# Substitutions in an antibody Fv modelled against a CARD domain-containing protein

The target was a CARD domain-containing protein from Pseudocrenilabrinae.

Target sequence: FAGASVAKNHFVDERRSKLIQRVSNITPILDDLLQKDFIDEEVYADIRAHKTSQEKMRNLLSHIVKDGDTSKEAFYQVLRKHQKMLIENLIQNSTK

Starting Fv, with heavy (H:) and light (L:) chains each numbered sequentially: VH: EVQLQQSGTVLARPGTSVKMSCKASGYDETSRIRHWVKQRPGQGLEWIGSIIARFDRGNYKQKFKGKAKLTAVTSASTAYMEVNSLTNEDSAVYYCTRSTKPSRFTYWGQGTLVTVSA VL: DIQMTQTTSSLSASLGDRVTIGCRASQDEMSYVNWYQQKPDGAVRLLIYYNQSLGSGVPSRFSGSGSGTHFSLTISNLEQEDIGTYFCHQHWRRLTTFGSGTKLEIK

The two are predicted to dock like this:
């Protein structure tokens, strides 16, 4: 551990760029997070107001990451539900 | 830190209306949603609804639709609740609370006592 | 609407005791419960969010646990200042519901 950070990043932190670029249909993810109270209605509306999926995801991630590991884990589970193929691909590529 | 100051005690007659206020002060970037909670003497907390000031949009528990009206003035950081057609069942302390993310009721006002009597 | 059930309406305990207050949600969702303390003077404070996370300034003798539909709040080493009423809370599908409350008294 000499000279290196021991902080362990969550999957959503490590895959931030890939999630921003590759998740195109974010609405089912937002609906699920709102229903379960991981984002509120104001955040939901703000995210939906963005014109591109990239900006929507960027804004969603900022809210999720700021609220800590419980929020990140819930988001990861929602991602696995709605973006199964993408998430499986990102997991397989990290094991190398 | 956010502080919520609620308007003072109200003595009201049956059949009238009361409008109470909740003014926020302090800095908070996370949420602007205000919630209102009713507590009758010796009873628990009962959520009435919420107001999203930016959208001027209220969300209400079913029993309070048409009974309570929630509004907000963003420039004054103040939310309002009006309760109409008052009866003895409306005698309660009414709390204003401001959620942080997500719907975590982090900041609470001191409560407004409303007493309805003939 | 979701219902939150606290079957124990009041609880009497001694200083230093460990007490546990239960809460049951009417629906099984991938959601969480928050806990609030109301002091005798009426002041309300957030204790626990996300089932087990301590609110700001909350002593570590408070802890939360549970999942699914069954949740609990535990107070270890009970102190005089812990007198009050404890409410569980869930926000789901844009609606908030509190449990009926459990009043804690010191013998």
């Amino acid at each position: 551990f000499a000279g290196a950070s021991v902080a362990k990043n969550h999957f959503v932190d490590e895959r931030r760029s890939k999630l921003i670029q590759r998740v195109s249909n974010i609405t089912p993810i937002l609906d699920d997070l709102l229903q379960k109270d991981f984002i509120d209605e104001e955040v939901y509306a703000d995210i939906r107001a963005h014109k591109t999926s990239q900006e929507k995801m960027r804004n969603l991630l900022s809210h999720i990451v700021k609220d800590g590991d419980t929020s990140k884990e819930a988001f990861y589970q929602v991602l696995r539900k709605h973006q199964k193929m993408l998430i499986e691909n990102l997991i397989q590529n990290s094991t190398k | 830190e956010v502080q919520l100051q609620q308007s003072g005690t109200v003595l009201a007659r049956p059949g009238t209306s009361v409008k109470m206020s909740c003014k926020a002060s302090g800095y908070d970037e996370t949420s602007r949603i205000r919630h209102w909670v009713k507590q009758r003497p010796g009873q628990g907390l009962e959520w009435i609804g919420s107001i999203i000031a930016r959208f001027d949009r209220g969300n209400y528990k079913q029993k309070f639709k048409g009974k309570a009206k929630l509004t907000a003035v963003t420039s004054a950081s103040t939310a309002y609740m009006e309760v109409n057609s008052l009866t003895n069942e409306d005698s309660a302390v009414y709390y204003c609370t401001r959620s942080t993310k997500p719907s975590r009721f982090t900041y609470w006002g001191q409560g407004t006592l409303v007493t309805v009597s003939a | 609407d979701i219902q939150m059930t606290q079957t124990t309406s009041s609880l009497s305990a001694s200083l230093g005791d460990r007490v546990t207050i239960g809460c049951r949600a009417s629906q099984d969702e991938m959601s969480y419960v928050n806990w609030y303390q109301q002091k005798p003077d009426g002041a309300v404070r957030l204790l626990i969010y996300y089932n087990q996370s301590l609110g700001s300034g909350v002593p570590s003798r408070f802890s939360g646990s549970g999942s699914g539909t069954h949740f609990s709040l535990t107070i270890s080493n009970l102190e005089q200042e812990d007198i009050g009423t404890y409410f569980c809370h869930q926000h789901w599908r844009r609606l908030t519901t509190f449990g009926s409350g459990t009043k804690l008294e010191i013998k």

All structures and outcomes below were computational predictions, and none was measured in an assay.

## 1. L:Y32G + L:W92T

L:Tyr32 in CDR-L1 lay against target Asp37 and Phe38, hydrogen-bonding to the aspartate's side chain and backbone. L:Trp92 in CDR-L3 rested on target Gln35. For this variant, predicted binding deteriorated relative to the starting design.

Glycine made no lasting contact, threonine only grazed Gln35, and the pose shifted. Removing the aromatic side chains probably left this surface poorly supported, although their contributions could not be separated.

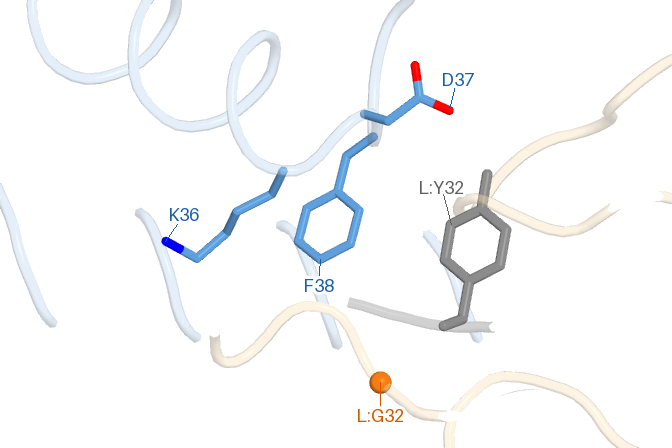
L:Y32G beside target Lys36, Asp37 and Phe38, with the old side chain gray, the new one orange and target residues blue. In every panel, a dashed line is a polar contact in that particular model; the description keeps to bonds found in a majority of the models.

## 2. L:H91K

L:His91 in CDR-L3 sat against target Asp37. Carrying L:H91K, the Fv was predicted to be a much weaker binder than the starting design.

No reliable pose emerged. Although lysine complements aspartate in charge, its long side chain may not have fitted here.

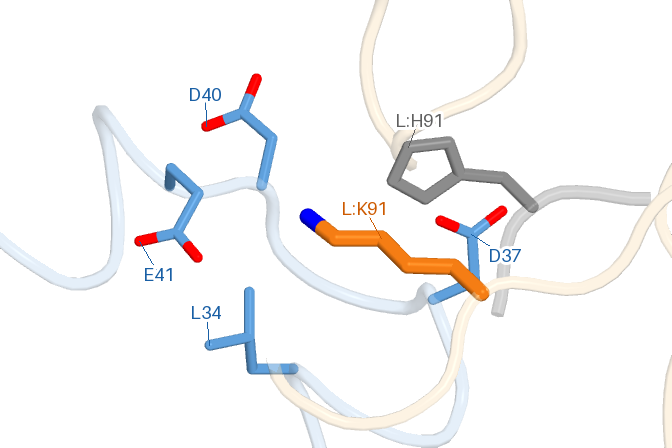
L:H91K with target Leu34, Asp37, Asp40 and Glu41.

## 3. H:S31L + L:S31R

H:Ser31 in CDR-H1 brushed target Asp40 and Glu42, while L:Ser31 in CDR-L1 hydrogen-bonded to the backbone of target Lys36. With both replaced, modelled association was strongly disfavored relative to the starting design.

The Fv could not be placed with confidence. Arginine near Lys36 or leucine near the acidic residues could have been responsible.

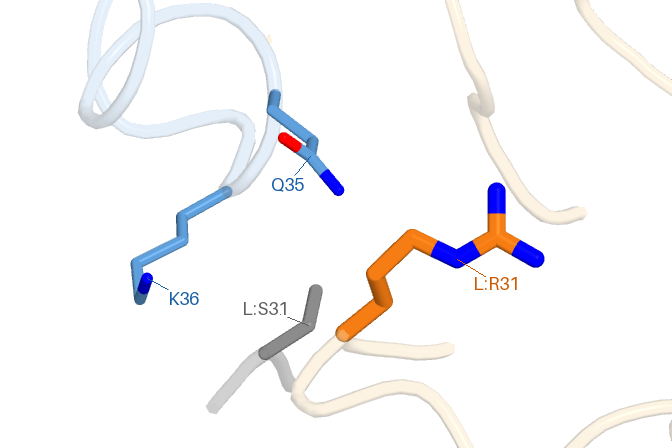
L:S31R with target Gln35 and Lys36.

## 4. L:Y32K + L:R93H

L:Tyr32 engaged target Asp37 and Phe38. L:Arg93 in CDR-L3 lay against target Gln35, their backbones joined by a hydrogen bond. For this variant, predicted binding deteriorated sharply.

The pose was uncertain. Lysine probably could not reproduce tyrosine's flat ring and hydroxyl, though the histidine may also have contributed.

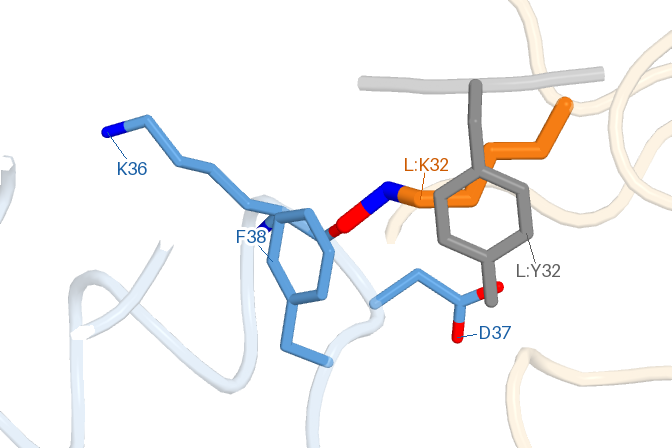
L:Y32K with target Lys36, Asp37 and Phe38.

## 5. L:H91F

Phenylalanine replaced L:His91, which contacted target Asp37. Carrying L:H91F, the Fv was predicted to be a weaker binder than the starting design.

The new ring still met Asp37, but neighboring contacts rearranged: L:Ser31 lost its hydrogen bond to target Lys36, and H:Lys101 its bond to target His63. A larger, nonpolar ring probably suited the aspartate's surroundings poorly.

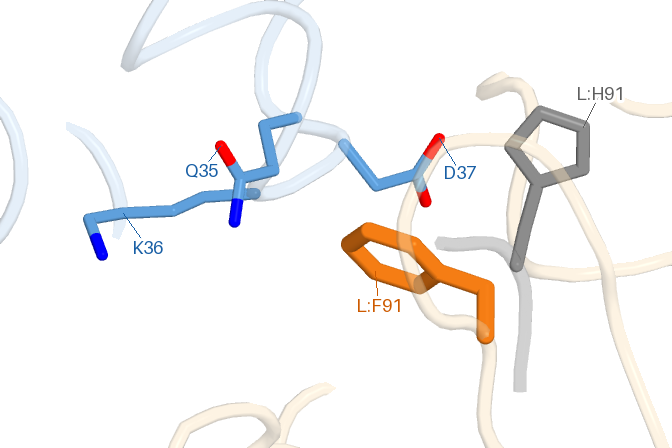
L:H91F with target Gln35, Lys36 and Asp37.

## 6. H:R104Y + L:R94K

H:Arg104 in CDR-H3 formed a salt bridge with target Asp67, as did L:Arg94 in CDR-L3 with target Glu41. For the binder carrying both substitutions, modelled association was strongly disfavored relative to the starting design.

No dependable pose was obtained. Tyrosine removed a positive charge, while lysine kept one but lacked arginine's broad guanidinium group. Either change might have disrupted pairing with an acidic partner.

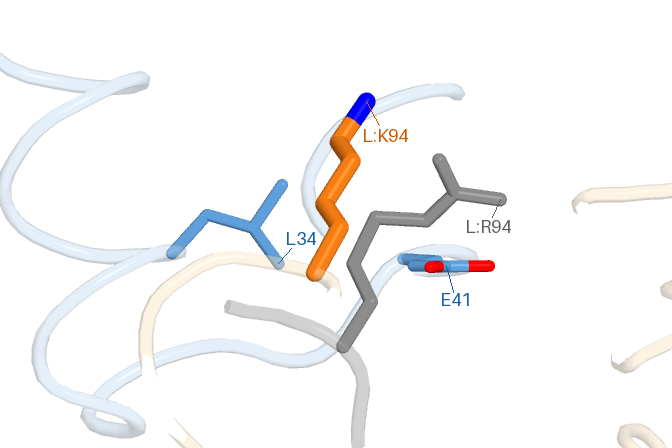
L:R94K with target Leu34 and Glu41.

## 7. L:H91S + L:W92Y

L:His91 contacted target Asp37, and the adjacent L:Trp92 rested on target Gln35. For this variant, predicted binding improved over the starting design.

L:Ser91 stayed against Asp37, while L:Tyr92 hydrogen-bonded to Gln35 and contacted both it and Lys36. H:Pro102 gained contact with target Asp40, although hydrogen bonds from H:Lys101 and the H:Ser103 backbone were lost. Serine may have relieved crowding while tyrosine better matched the polar glutamine, but neither was tested alone. Both were carried forward in the best design so far.

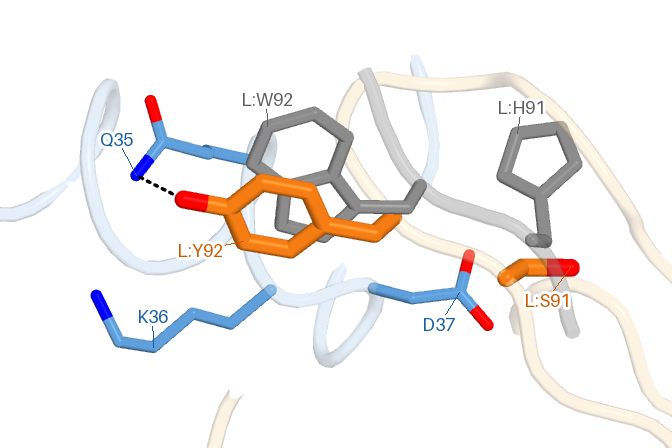
L:H91S + L:W92Y with target Gln35, Lys36 and Asp37.

## 8. H:S103T

H:Ser103 in CDR-H3 hydrogen-bonded to target Asp37. Carrying H:S103T, the Fv was predicted to be a stronger binder than the best design so far.

Threonine kept the hydrogen bond, and L:Arg94 lost a contact with target Leu34. These contacts did not explain the gain, though the branched side chain may have steadied the loop. H:S103T joined L:H91S + L:W92Y in the best design so far.

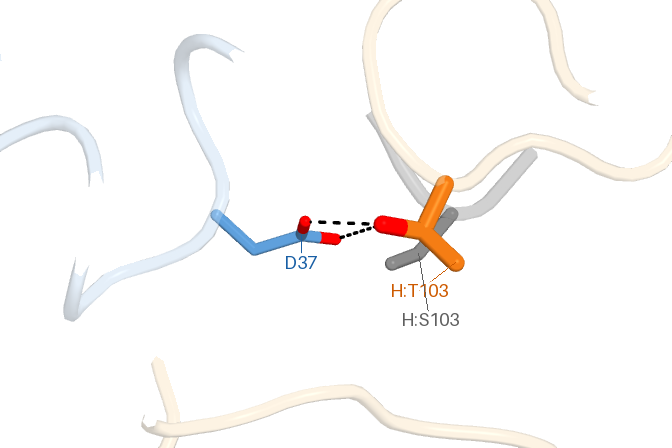
H:S103T with target Asp37.

## 9. L:S31G + L:Y92W

L:Ser31 hydrogen-bonded to the target Lys36 backbone and touched Phe38, while L:Tyr92 lay against and hydrogen-bonded to target Gln35. With both replaced, modelled association was strongly disfavored relative to the best design so far.

Glycine had no persistent contact, and tryptophan reached Gln35 without the hydrogen bond. L:Tyr32 also lost its hold on target Asp37, suggesting that these neighboring interactions supported one another.

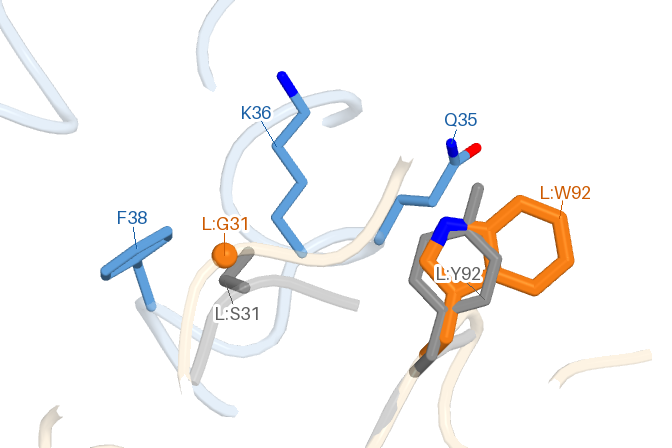
L:S31G + L:Y92W with target Gln35, Lys36 and Phe38.

## 10. H:I33Y + L:S91N

H:Ile33 in CDR-H1 rested on target Asp40, and L:Ser91 on target Asp37. For this variant, predicted binding deteriorated greatly.

Both contacts survived. H:Tyr33 added a hydrogen bond to the target Glu41 backbone, and H:Arg32 gained a salt bridge with target Glu42. The contacts therefore did not account for the outcome; either larger side chain may have strained the fit.

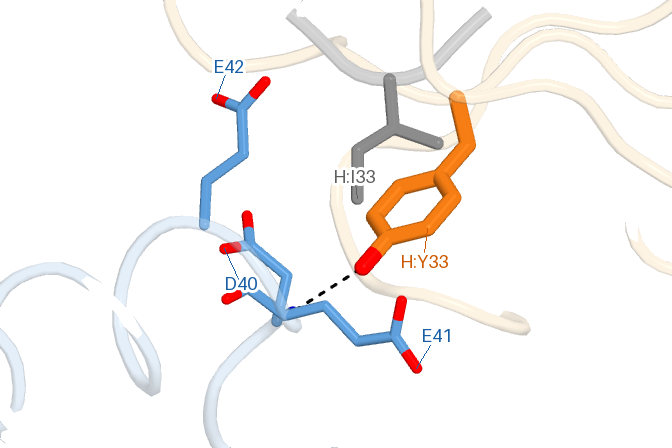
H:I33Y with target Asp40, Glu41 and Glu42.

## 11. L:Y92F + L:R94S

L:Tyr92 hydrogen-bonded to target Gln35, and L:Arg94 formed a salt bridge with target Glu41. Carrying both substitutions, the Fv was predicted to be a far weaker binder than the best design so far.

Phenylalanine left Gln35 and bonded to target Asp37 through its backbone, while serine only skimmed Asp37 and Glu41. H:Thr103 and L:Ser31 lost their hydrogen bonds to the target. Removing the hydroxyl, the charge or both probably unsettled the interface.

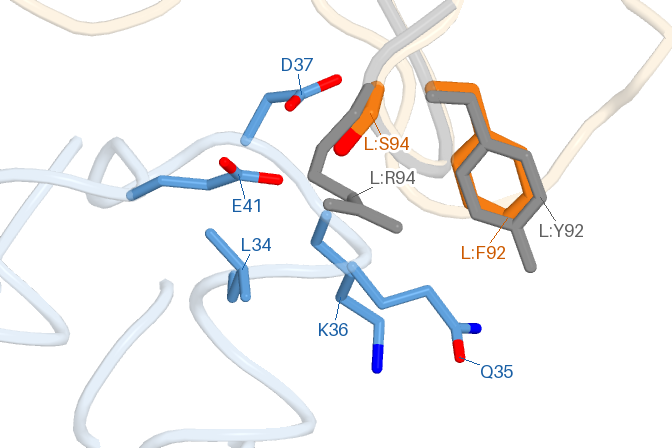
L:Y92F + L:R94S with target Leu34, Gln35, Lys36, Asp37 and Glu41.

## 12. L:Y32H + L:R94T

L:Tyr32 engaged target Asp37 and Phe38, and L:Arg94 paired with target Glu41. For the binder carrying both substitutions, modelled association was strongly disfavored relative to the best design so far.

The pose could not be trusted. Histidine may have been too short to replace tyrosine, and threonine could not form a salt bridge.

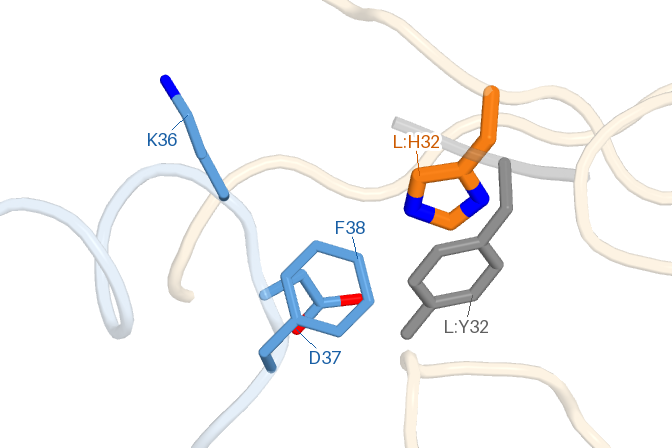
L:Y32H with target Lys36, Asp37 and Phe38.

## 13. L:Y32I

Isoleucine replaced L:Tyr32, which hydrogen-bonded to target Asp37 and lay against it and Phe38. For the L:Y32I variant, predicted binding deteriorated sharply.

Isoleucine touched Asp37 but lost the hydrogen bonds and the Phe38 contact. L:Ser31 also disengaged from target Lys36 and Phe38. This isolated substitution suggested that hydrophobic bulk could not stand in for tyrosine's ring and hydroxyl.

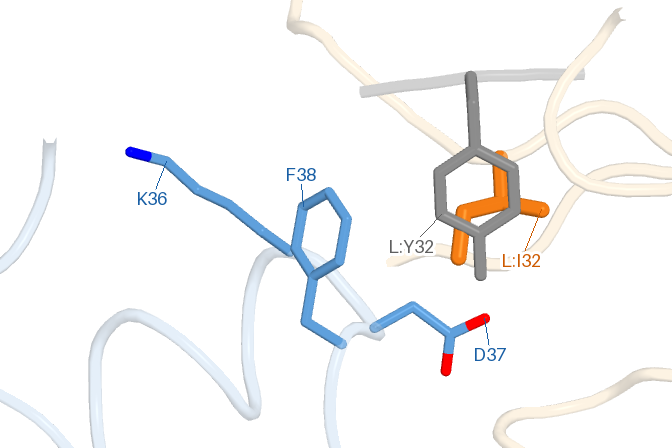
L:Y32I with target Lys36, Asp37 and Phe38.

## 14. H:I33G + L:S91E

H:Ile33 contacted target Asp40, and L:Ser91 contacted target Asp37. Carrying both substitutions, the Fv was predicted to be a much weaker binder than the best design so far.

No reliable complex was modelled. Glutamate would have brought bulk and a like charge beside Asp37, while glycine removed the side chain facing Asp40. Either could explain the decline.

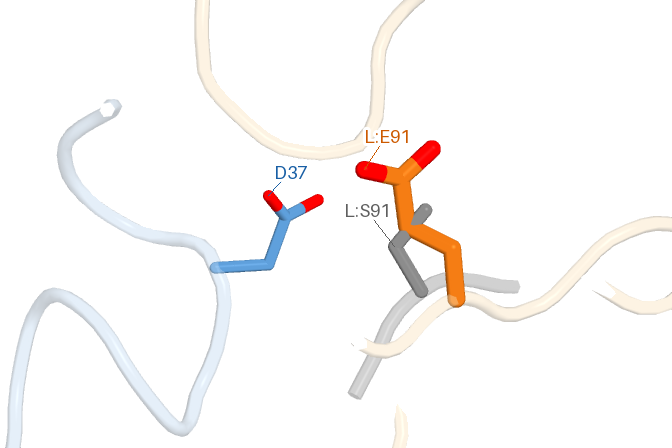
L:S91E laid onto the earlier design's pose, with target Asp37.

## 15. L:Y92N + L:R94H

L:Tyr92 lay against and hydrogen-bonded to target Gln35, while L:Arg94 paired with target Glu41. With both replaced, modelled association was strongly disfavored relative to the best design so far.

Asparagine only brushed target Asp37, and histidine made no stable contact. H:Pro102 also withdrew from target Asp37 and Ile39. The shorter side chains probably could not reach the original partners, and histidine is usually uncharged.

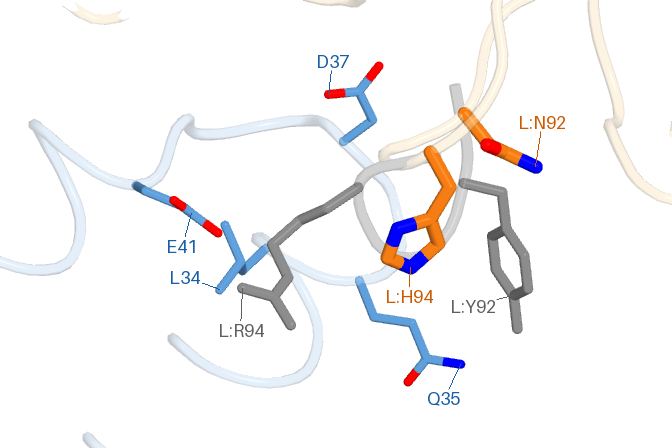
L:Y92N + L:R94H with target Leu34, Gln35, Asp37 and Glu41.

## 16. L:Y50T

L:Tyr50 in CDR-L2 lay across target Phe38, Asp67 and Thr70 and hydrogen-bonded to Asp67. For the L:Y50T variant, predicted binding deteriorated greatly.

The Fv's placement became uncertain. Threonine retained a hydroxyl but was probably too short to span from the loop at Phe38 to the helix bearing Asp67.

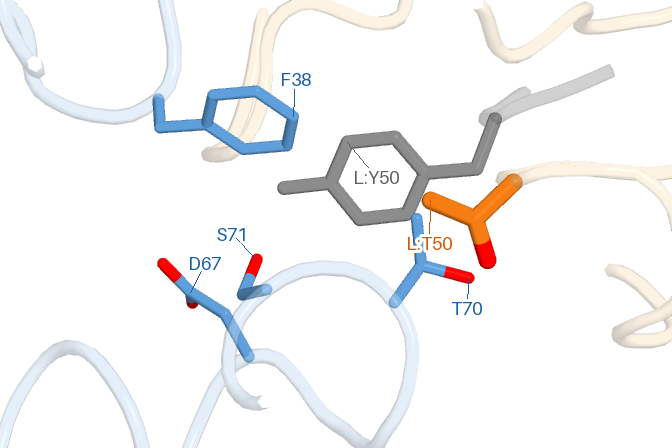
L:Y50T with target Phe38, Asp67, Thr70 and Ser71.

## 17. H:S31N + L:Y32D

H:Ser31 grazed target Glu42, while L:Tyr32 engaged target Asp37 and Phe38. Carrying both substitutions, the Fv was predicted to be a far weaker binder than the best design so far.

No convincing pose was found. Aspartate removed the ring and would probably have repelled Asp37, although the asparagine's effect was not isolated.

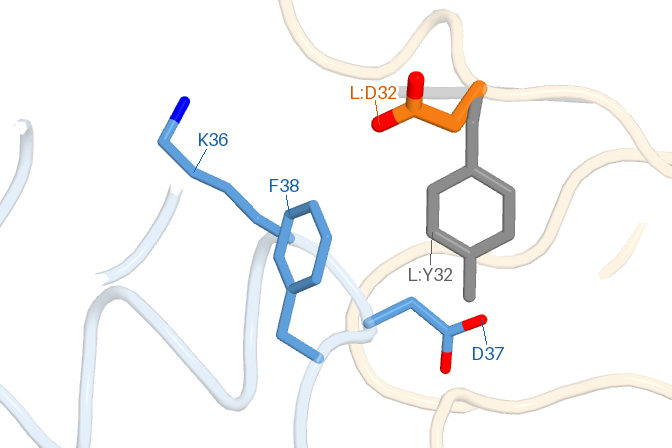
L:Y32D laid onto the earlier design's pose, with target Lys36, Asp37 and Phe38.

## What the predictions favored

The best design overall was design 8, carrying H:S103T + L:H91S + L:W92Y. It had a confidently modelled interface and was predicted to bind far better than the starting Fv.

Its sequence: VH: EVQLQQSGTVLARPGTSVKMSCKASGYDETSRIRHWVKQRPGQGLEWIGSIIARFDRGNYKQKFKGKAKLTAVTSASTAYMEVNSLTNEDSAVYYCTRSTKPTRFTYWGQGTLVTVSA VL: DIQMTQTTSSLSASLGDRVTIGCRASQDEMSYVNWYQQKPDGAVRLLIYYNQSLGSGVPSRFSGSGSGTHFSLTISNLEQEDIGTYFCHQSYRRLTTFGSGTKLEIK

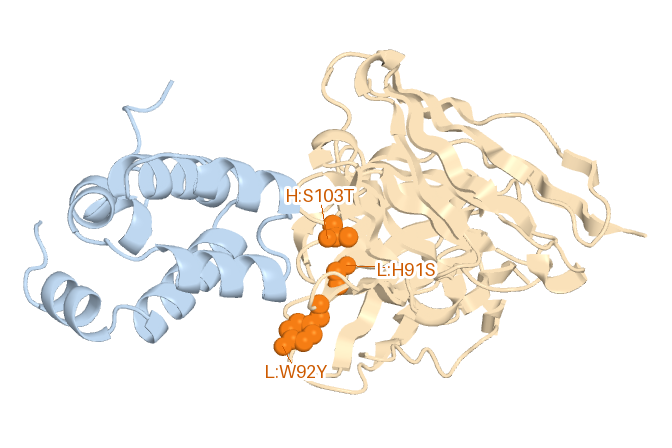
The final complex, with the target pale blue, the binder pale orange and side chains differing from the start as orange spheres.

The predictions favored close packing and hydrogen bonding around the target's Asp37–Asp40 loop. H:Pro102 lay along this loop, H:Ile33 met Asp40, and L:Tyr32, L:Ser91 and H:Thr103 converged on Asp37. Single substitutions supported tyrosine at L:32 and L:50 and threonine over serine at H:103. Paired substitutions pointed, less firmly, to small, neutral serines at L:31 and L:91 and to tyrosine at L:92, facing target Gln35 alongside L:Arg93.

The surrounding acidic helices were met by arginines: L:Arg94 at target Glu41, H:Arg104 at Asp67 and H:Arg54 at Glu42 and Asp46. The first two were replaced only alongside other substitutions and the last never, so their individual importance remained inferred.

The predictions argued against removing the tyrosines, replacing the salt-bridging arginines, or placing bulky or charged side chains at L:91. On this target, a complementary charge or an added contact appeared to help little unless the side chain also fitted.